Scientist: How does a small protein grip a surface crowded with carboxylates, which water already solvates well? That is the problem at this site on TsaE, the tRNA threonylcarbamoyladenosine biosynthesis protein.

The target: MTSLSTNSLQIVSNSSEFTQNLGRIIGEQASDGDVVLLTGELGAGKTCLTQGIALGLGVEGYVRSPTFVLMTRHHGRLTLHHVDLYRMASAAEAWDLGLDEQLFGEGICVIEWADRASEIFPEDCLWIDLEYGQDSDGREIILETGVPIEESRFQPLLTLLAEKSATIS

The starting binder, 81 residues long: SGEYYRSVLERFRRAGNMTVESLERRLKRQLRFNERYFARAVRVAKASGGDEEAVKAAVKDAREQMEVSLALRDVIIEKLL

In silico complex, binder last:
């Protein structure tokens, strides 16, 4: 089930394969300077989605959450900066670590647990929230641009996903 | 504590290109985070079995989320006056 509003798109995922394929499309469409912000509970699929993004970028090897090291870098069509803020004690700590260099540098930045420091991110970003659905494998995924979709660098992506949602699997 | 609130408030004050509309979008999203973190803190408290550190951490997280929404509200009010 899929719906698109002014700046958001809601997608239902019924499998980890679907979630990963969603990520793959995002990675294939990614542009230099993209900032993608992931939120949701433990096990909701943030890392699965990130693995998809890495696949779409042509990253080789295994991508796993950098929870304990905070940040890892992977090389594909674009550099993937994979950040996990789960263990961050405060947003001030994020600034001390120089996350602004990652947010405004080259490549794409994918940040898990972005809600732990929500105030530091640019306006023209993509928020992706993953929630558990009714079924054990089900997820409700909300993609939301930080600005109105007509002004967003993510407009082509959200339009594509809205048109193709039934065939993402 | 007010330390996190002040840090967030200073960040948004210095972001001179943010409109009331953009701040309102941020606030709406932040209120969803507030609800999630509060619900998690309640679940942790009910399930803890005396794990005071887990409860304290979850409550701290929920309070920090609330402080972000308060800072956003205050900046929006400042721009309206």
């Amino acid at each position: 089930m899929t719906s698109l509003s002014t700046n958001s798109l809601q997608i239902v995922s019924n499998s980890s394969e679907f979630t990963q394929n969603l990520g793959r499309i995002i990675g294939e469409q990614a542009s230099d300077g993209d900032v993608v912000l992931l939120t949701g509970e433990l096990g909701a699929g943030k890392t699965c989605l990130t693995q998809g993004i890495a696949l779409g970028l042509g990253v080789e090897g295994y991508v796993r959450s950098p929870t304990f090291v905070l940040m890892t870098r992977h090389h594909g069509r674009l550099t993937l900066h994979h950040v996990d803020l789960y263990r961050m004690a405060s947003a001030a700590e994020a600034w001390d670590l120089g996350l602004d260099e990652q947010l405004f540098g080259e490549g794409i930045c994918v940040i898990e647990w972005a809600d732990r420091a929500s105030e530091i991110f640019p306006e023209d970003c993509l928020w992706i929230d993953l929630e558990y659905g009714q079924d054990s494998d089900g997820r409700e995924i909300i993609l939301e641009t930080g600005v109105p979709i007509e002004e967003s660098r993510f407009q082509p992506l959200l339009t594509l996903l809205a048109e193709k949602s039934a065939t993402i699997s | 504590s007010g330390e996190y609130y002040r840090s967030v408030l200073e960040r948004f004050r210095r972001a001179g290109n943010m409109t009331v509309e953009s701040l309102e979008r941020r606030l709406k999203r932040q209120l969803r985070f507030n609800e999630r973190y509060f619900a998690r803190a309640v679940r942790v408290a009910k399930a803890s079995g005396g794990d005071e550190e887990a409860v304290k951490a979850a409550v701290k997280d929920a309070r920090e989320q609330m402080e972000v929404s308060l800072a956003l509200r205050d900046v929006i009010i400042e721009k309206l006056l």

Colleague: Nothing here is measured; every structure and effect comes from a prediction model. Binder helix 1 lies against target Glu119, helix 2 crosses the strands bearing Trp127 and Glu144, and helix 3 meets Asp115 and Arg116. All swaps are in the binder. Each variant is compared with the template, the best design so far, and only an improvement replaces it.

Scientist: Do leucine in place of Gln30 and glutamine in place of Arg32 help or hurt binding?

Colleague: They hurt badly, the model predicts. Leucine cannot keep Gln30's hydrogen bond to target Ser118, and Gln32 gives up a salt bridge to target Glu144. The binder shifts, and its Arg26 loses a salt bridge to target Glu123. Either swap could be responsible.

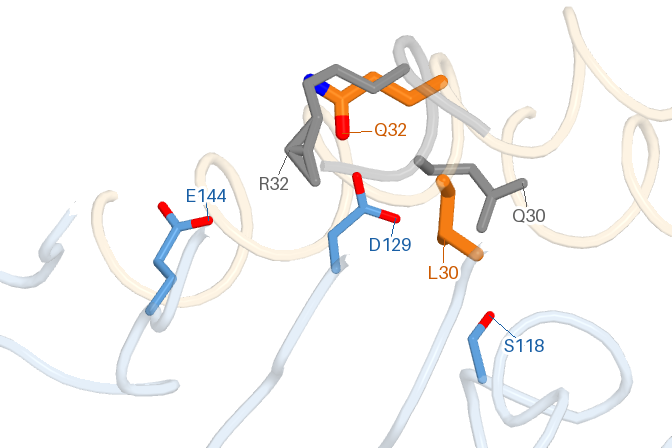
Leucine in place of Gln30 and glutamine in place of Arg32, with target Ser118, Asp129 and Glu144; old side chains are gray, new ones orange and target residues blue. These views use one predicted model apiece and draw its polar contacts as dashes; only those that persist from model to model count as bonds in the text.

Scientist: Is binding impaired by arginine in place of Tyr4 and valine in place of Ala62?

Colleague: No, predicted binding is enhanced, and this becomes the template. Tyr4 only hydrogen-bonds to target Glu119. Arginine makes a salt bridge there, rests against Arg116, and hydrogen-bonds to Ser118 and the Asp115 backbone. Position 62 makes no lasting contact either way, so the long cation is the likelier cause, though untested alone.

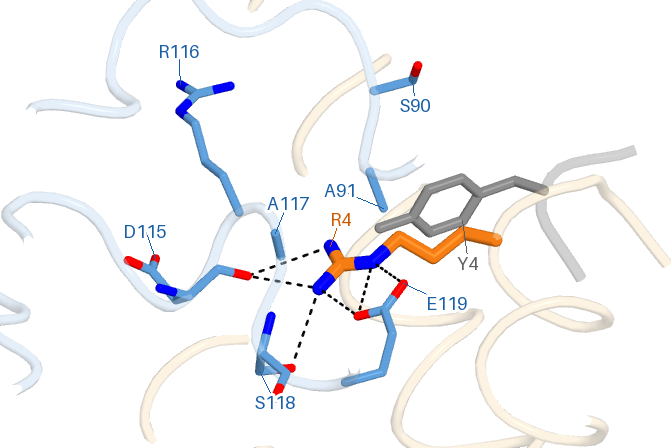
Arginine in place of Tyr4, with target Asp115, Arg116, Ser118 and Glu119.

Scientist: How do leucine in place of Phe12 and serine in place of Arg29 alter recognition?

Colleague: Predicted recognition worsens. Leu12 loses the phenyl ring's packing against target Glu119. Arg29 both lies on target Trp127 and pairs with Glu144, whereas little serine keeps just a hydrogen bond to Glu144.

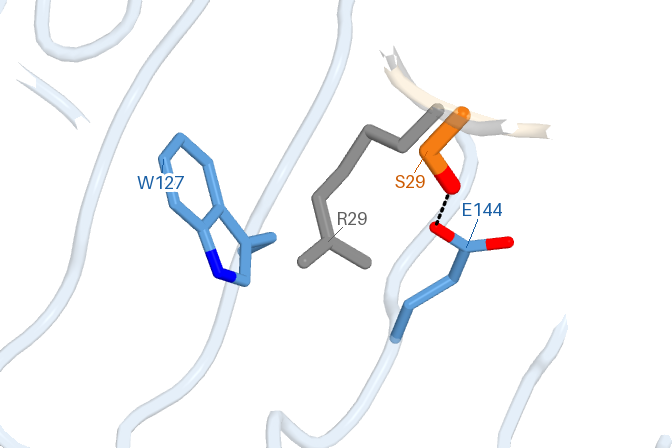
Serine in place of Arg29, with target Trp127 and Glu144.

Scientist: Is binding diminished with isoleucine in place of Ser7 and phenylalanine in place of Arg29?

Colleague: Yes, diminished in the model. Ile7 trades a hydrogen bond to target Glu119 for contact with Ala92. Phe29 packs against target Trp127 and Glu144 but has no charge, hinting that bulk alone is insufficient there.

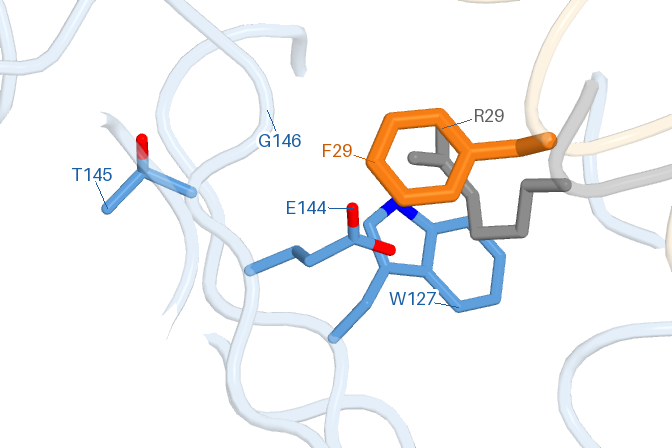
Phenylalanine in place of Arg29, with target Trp127 and Glu144.

Scientist: Would tyrosine in place of Arg32 and arginine in place of Tyr37 be a gain or a loss?

Colleague: A large predicted loss. Tyr32 exchanges the bridge to target Glu144 for a hydrogen bond and packing at Asp129. Tyr37 lies against target Asp115 and hydrogen-bonds to it; arginine pairs with that aspartate but approaches positive Arg116, and repulsion may outweigh the pairing.

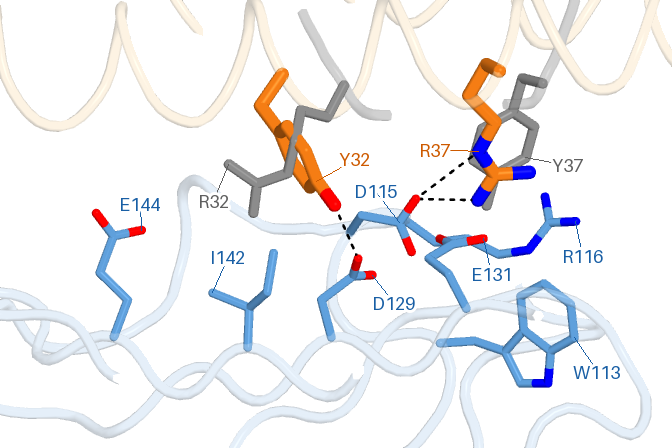
Arginine in place of Tyr37 and tyrosine in place of Arg32, with target Asp115, Arg116, Asp129 and Glu144.

Scientist: True or false: serine in place of Arg43 with alanine in place of Lys60 would outperform the template.

Colleague: False; the prediction is roughly a tie, so the template stays. Arg43's salt bridge to target Glu41 disappears, as does Lys60's faint contact with target Ala89. Both seem dispensable here.

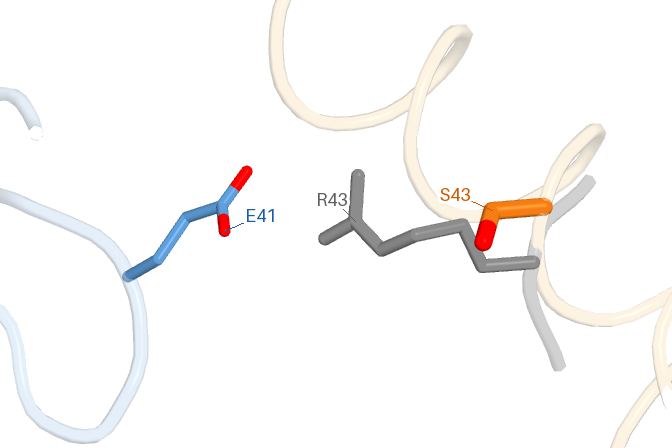
Serine in place of Arg43, with target Glu41.

Scientist: Do tyrosine in place of Arg29 and lysine in place of Arg40 help or hurt?

Colleague: They are predicted to hurt greatly. Like phenylalanine, Tyr29 packs on target Trp127 and Glu144 without a salt bridge. Lys40 loses only glancing contact with target Glu41 and Tyr86, so position 29 is the stronger suspect.

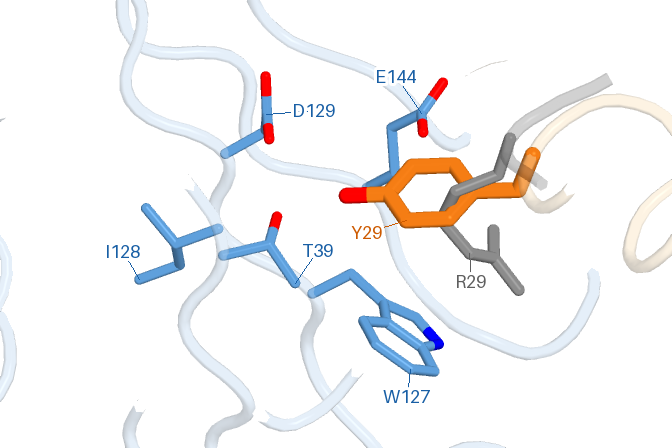
Tyrosine in place of Arg29, with target Trp127 and Glu144.

Scientist: Do serine in place of Arg4 and glutamate in place of Arg40 impair binding?

Colleague: Yes, modelled binding is impaired. Ser4 loses all of arginine's contacts, including the bridge to target Glu119. Glu40 finds no steady partner and adds negative charge facing an acidic surface, while binder Arg43 lets go of target Glu41.

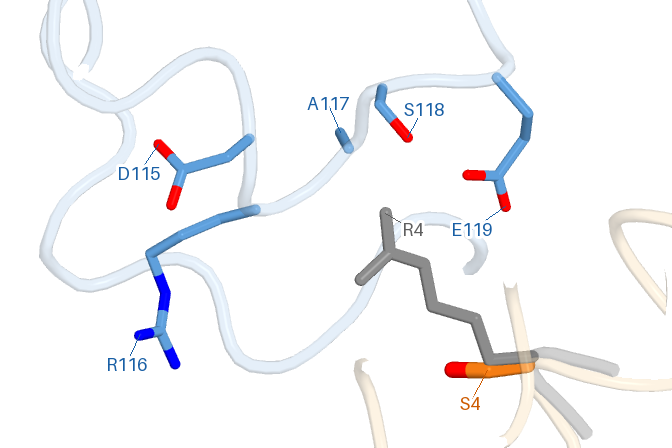
Serine in place of Arg4, with target Asp115, Arg116, Ser118 and Glu119.

Scientist: What do glutamate in place of Arg32 and glutamate in place of Gln65 do to recognition?

Colleague: It worsens sharply in the prediction. Glu32 puts a like charge beside target Glu144, its former partner. Glu65 lacks the amide hydrogens Gln65 can donate, and loses the hydrogen bond to target Asp115's backbone.

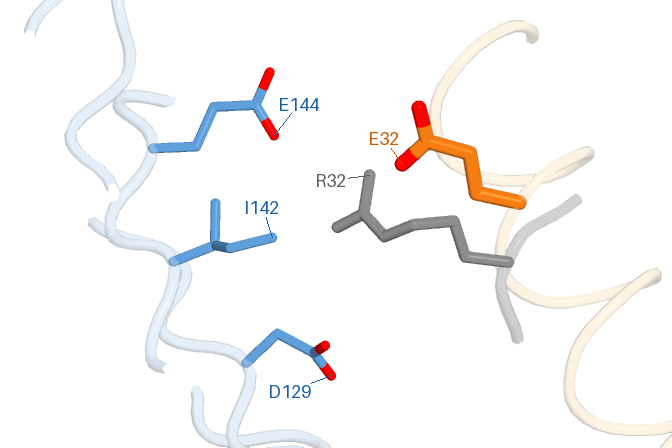
Glutamate in place of Arg32, with target Asp129 and Glu144.

Scientist: Is binding diminished with isoleucine in place of Val8 and lysine in place of Arg11?

Colleague: No, it is expected to stay about level, and neither swap is kept. Both are conservative: Ile8 packs against target Glu119 as valine does, and Lys11 retains arginine's hydrogen bond to that residue's backbone, though not its packing.

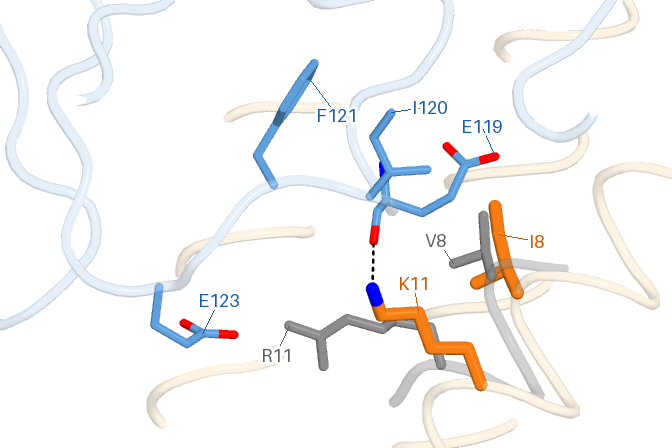
Lysine in place of Arg11 and isoleucine in place of Val8, with target Glu119.

Scientist: Are tyrosine in place of Gln30 and glutamine in place of Arg43 a gain or a loss?

Colleague: A heavy computed loss. Gln30 only grazes target Ser118 in this template, while tyrosine packs and hydrogen-bonds at both Ser118 and Asp115, so its contacts don't explain the result. Gln43 drops the bridge to target Glu41, but serine does so harmlessly, which casts suspicion on Tyr30.

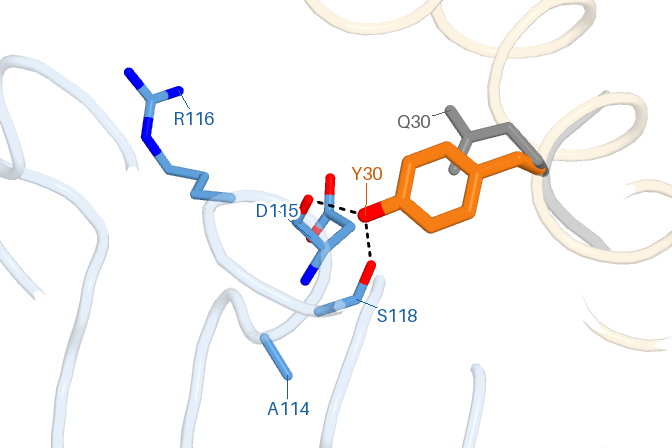
Tyrosine in place of Gln30, with target Asp115 and Ser118.

Scientist: True or false: alanine in place of Arg4 with serine in place of Arg40 would beat the template.

Colleague: False; it is predicted to fall far behind. Neither short side chain holds on to the target. Losing Arg4's grip around target Glu119 probably matters again, although Arg40 also goes in both variants that shorten it.

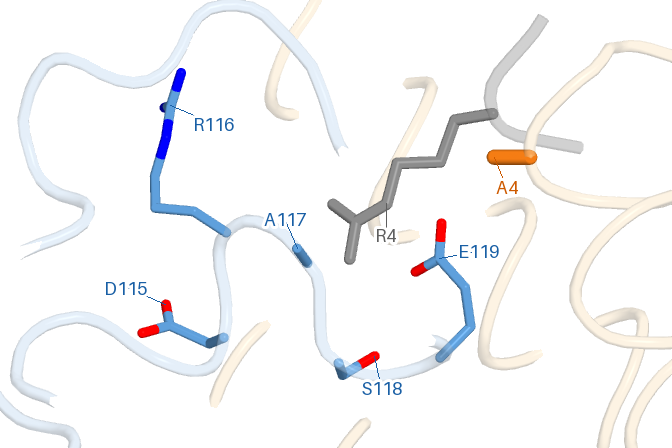
Alanine in place of Arg4, with target Asp115, Arg116, Ser118 and Glu119.

Scientist: Do leucine in place of Gly2 and arginine in place of Ala57 help or hurt?

Colleague: Neither, by prediction, so the template stands. Position 2, in a loop, stays clear of the target. Unlike alanine, Arg57 reaches across, hydrogen-bonding to target Tyr86's backbone, but nearby Arg116 may cancel the benefit.

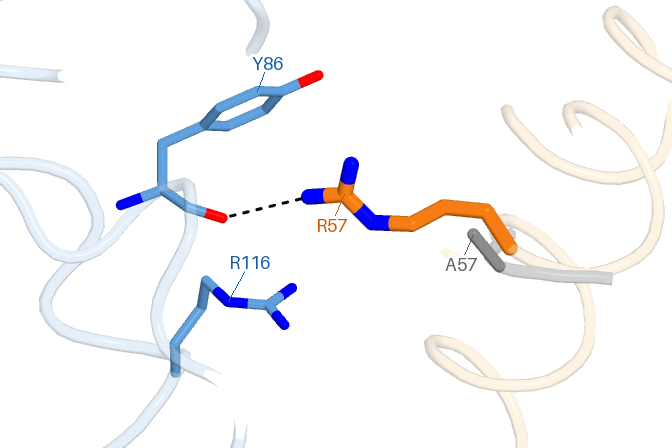
Arginine in place of Ala57, with target Tyr86 and Arg116.

Scientist: Is binding impaired by lysine in place of Arg11 and isoleucine in place of Arg32?

Colleague: Not at all; predicted binding is enhanced, and both swaps enter the template. Lys11 packs against target Glu119 without arginine's backbone hydrogen bond. Ile32 abandons the bridge to target Glu144 and gains no partner, so that bridge is evidently optional. Binder Arg26 adds contacts with target Phe121 and Glu123, but the contacts don't really explain the gain. Lysine's earlier tie points tentatively to isoleucine.

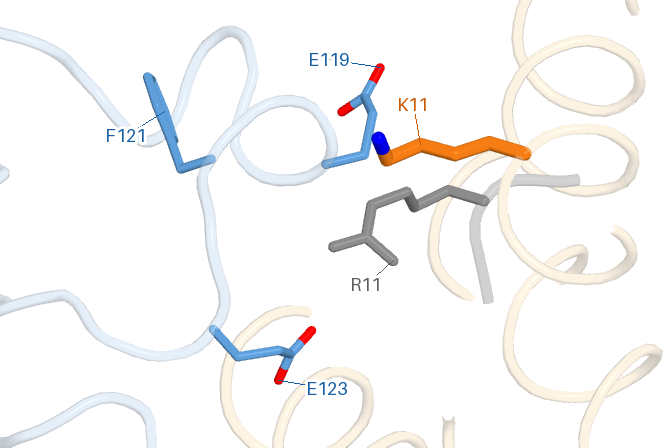
Lysine in place of Arg11, with target Glu119, Phe121 and Glu123.

Scientist: How do methionine in place of Arg26 and asparagine in place of Arg29 alter recognition?

Colleague: Predicted recognition is far worse, and the binder cannot be placed reliably. In the template, Arg26 pairs with target Glu123 and hydrogen-bonds to the Ser118 and Phe121 backbone, while Arg29 spans Trp127 and Glu144. Neutral replacements plausibly remove both anchors together.

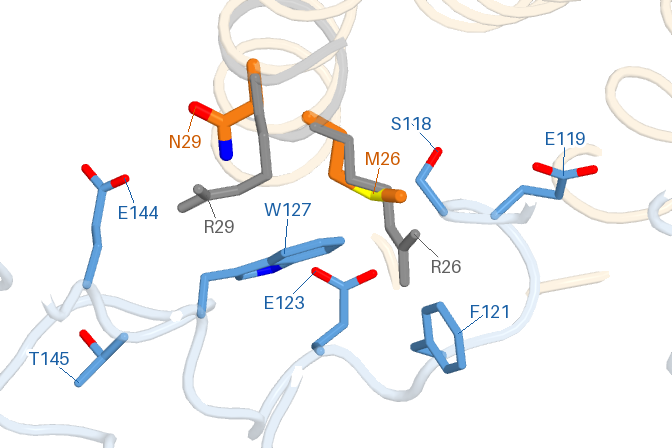
Methionine in place of Arg26 and asparagine in place of Arg29, laid onto the earlier design's pose, with target Ser118, Phe121, Glu123, Trp127 and Glu144.

Scientist: Is binding diminished with tyrosine in place of Gln30 and isoleucine in place of Lys60?

Colleague: Yes, greatly, in the model. The binder moves, and Tyr30 hydrogen-bonds to target Glu144 instead of Ser118. Ile60 loses lysine's hydrogen bond to target Ala89's backbone. Position 30 may simply accommodate a slender amide better than leucine or a ring.

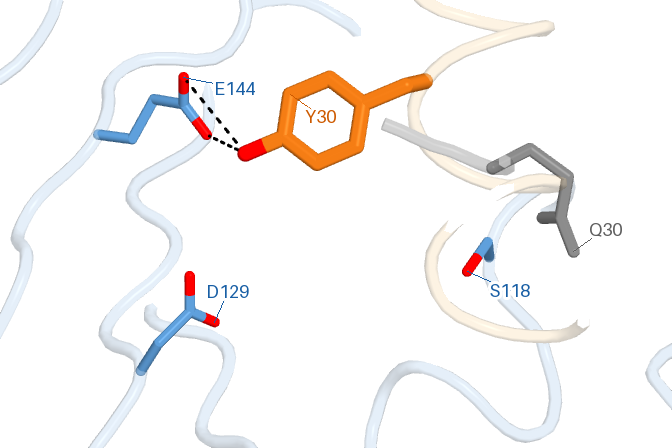
Tyrosine in place of Gln30, with target Ser118 and Glu144.

Scientist: Would tyrosine in place of Ser22 and glutamine in place of Arg25 be a gain or a loss?

Colleague: A large predicted loss. Ser22 only brushes target Glu123, whereas tyrosine hydrogen-bonds to the backbone of Gly146 and Val147. Gln25 leaves arginine's resting place on target Pro148 for a hydrogen bond to target Asn7. Binder Arg26 also loses contacts, so the new bonds may come at the expense of existing ones.

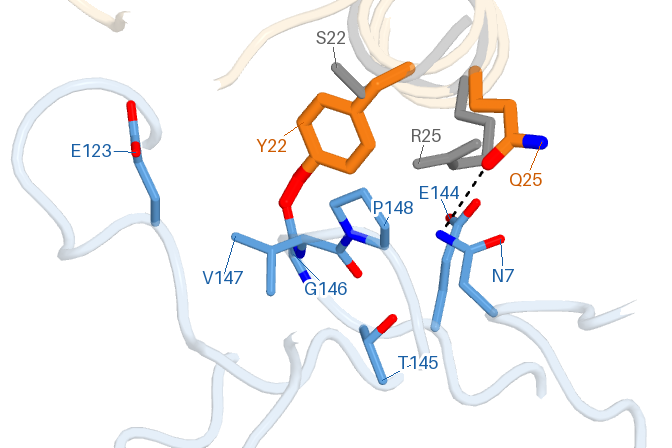
Tyrosine in place of Ser22 and glutamine in place of Arg25, the old binder laid onto the new pose, with target Asn7, Glu123, Gly146, Val147 and Pro148.

Scientist: Which design is best overall?

Colleague: The one carrying Arg4, Lys11, Ile32 and Val62. Its interface is confidently modelled, and its predicted binding is far better than the starting binder's.

Its sequence: SGERYRSVLEKFRRAGNMTVESLERRLKRQLIFNERYFARAVRVAKASGGDEEAVKAAVKDVREQMEVSLALRDVIIEKLL

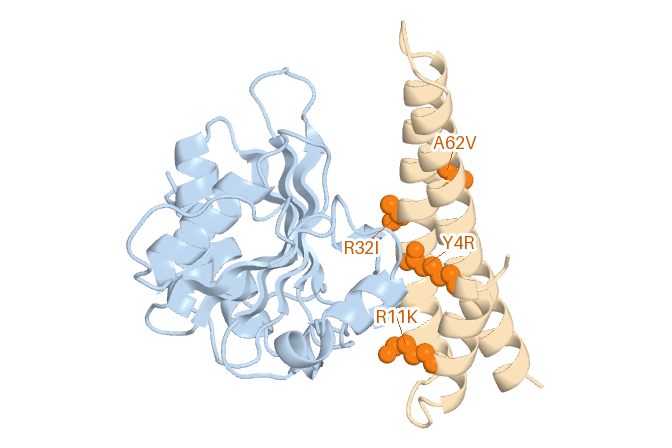
The final complex, target pale blue and binder pale orange, with side chains that differ from the start as orange spheres.

Scientist: So what does this target want?

Colleague: The predictions favor long cations where they can both pair with a carboxylate and touch its surroundings: binder Arg4 at target Glu119, Arg26 at Glu123, and Arg29 across Trp127 and Glu144. They favor keeping the neutral hydrogen bonders too, Gln30 at target Ser118, and Tyr37 and Gln65 at Asp115. Binder Phe12 packs on target Glu119, and Arg25 on Pro148. Binder Phe33, Arg36 and Asp61 also line the interface, but are untested.

Not every salt bridge counts: Arg43 looks expendable, and position 32 accepts isoleucine, although variants with glutamine, tyrosine or glutamate there fare poorly. The predictions disfavor short side chains at 4, neutral ones at 29, leucine or tyrosine at 30, and new acids facing the target's carboxylates. Cations beside target Arg116 need care, too. Since the swaps all come in pairs, each single-position preference remains an inference.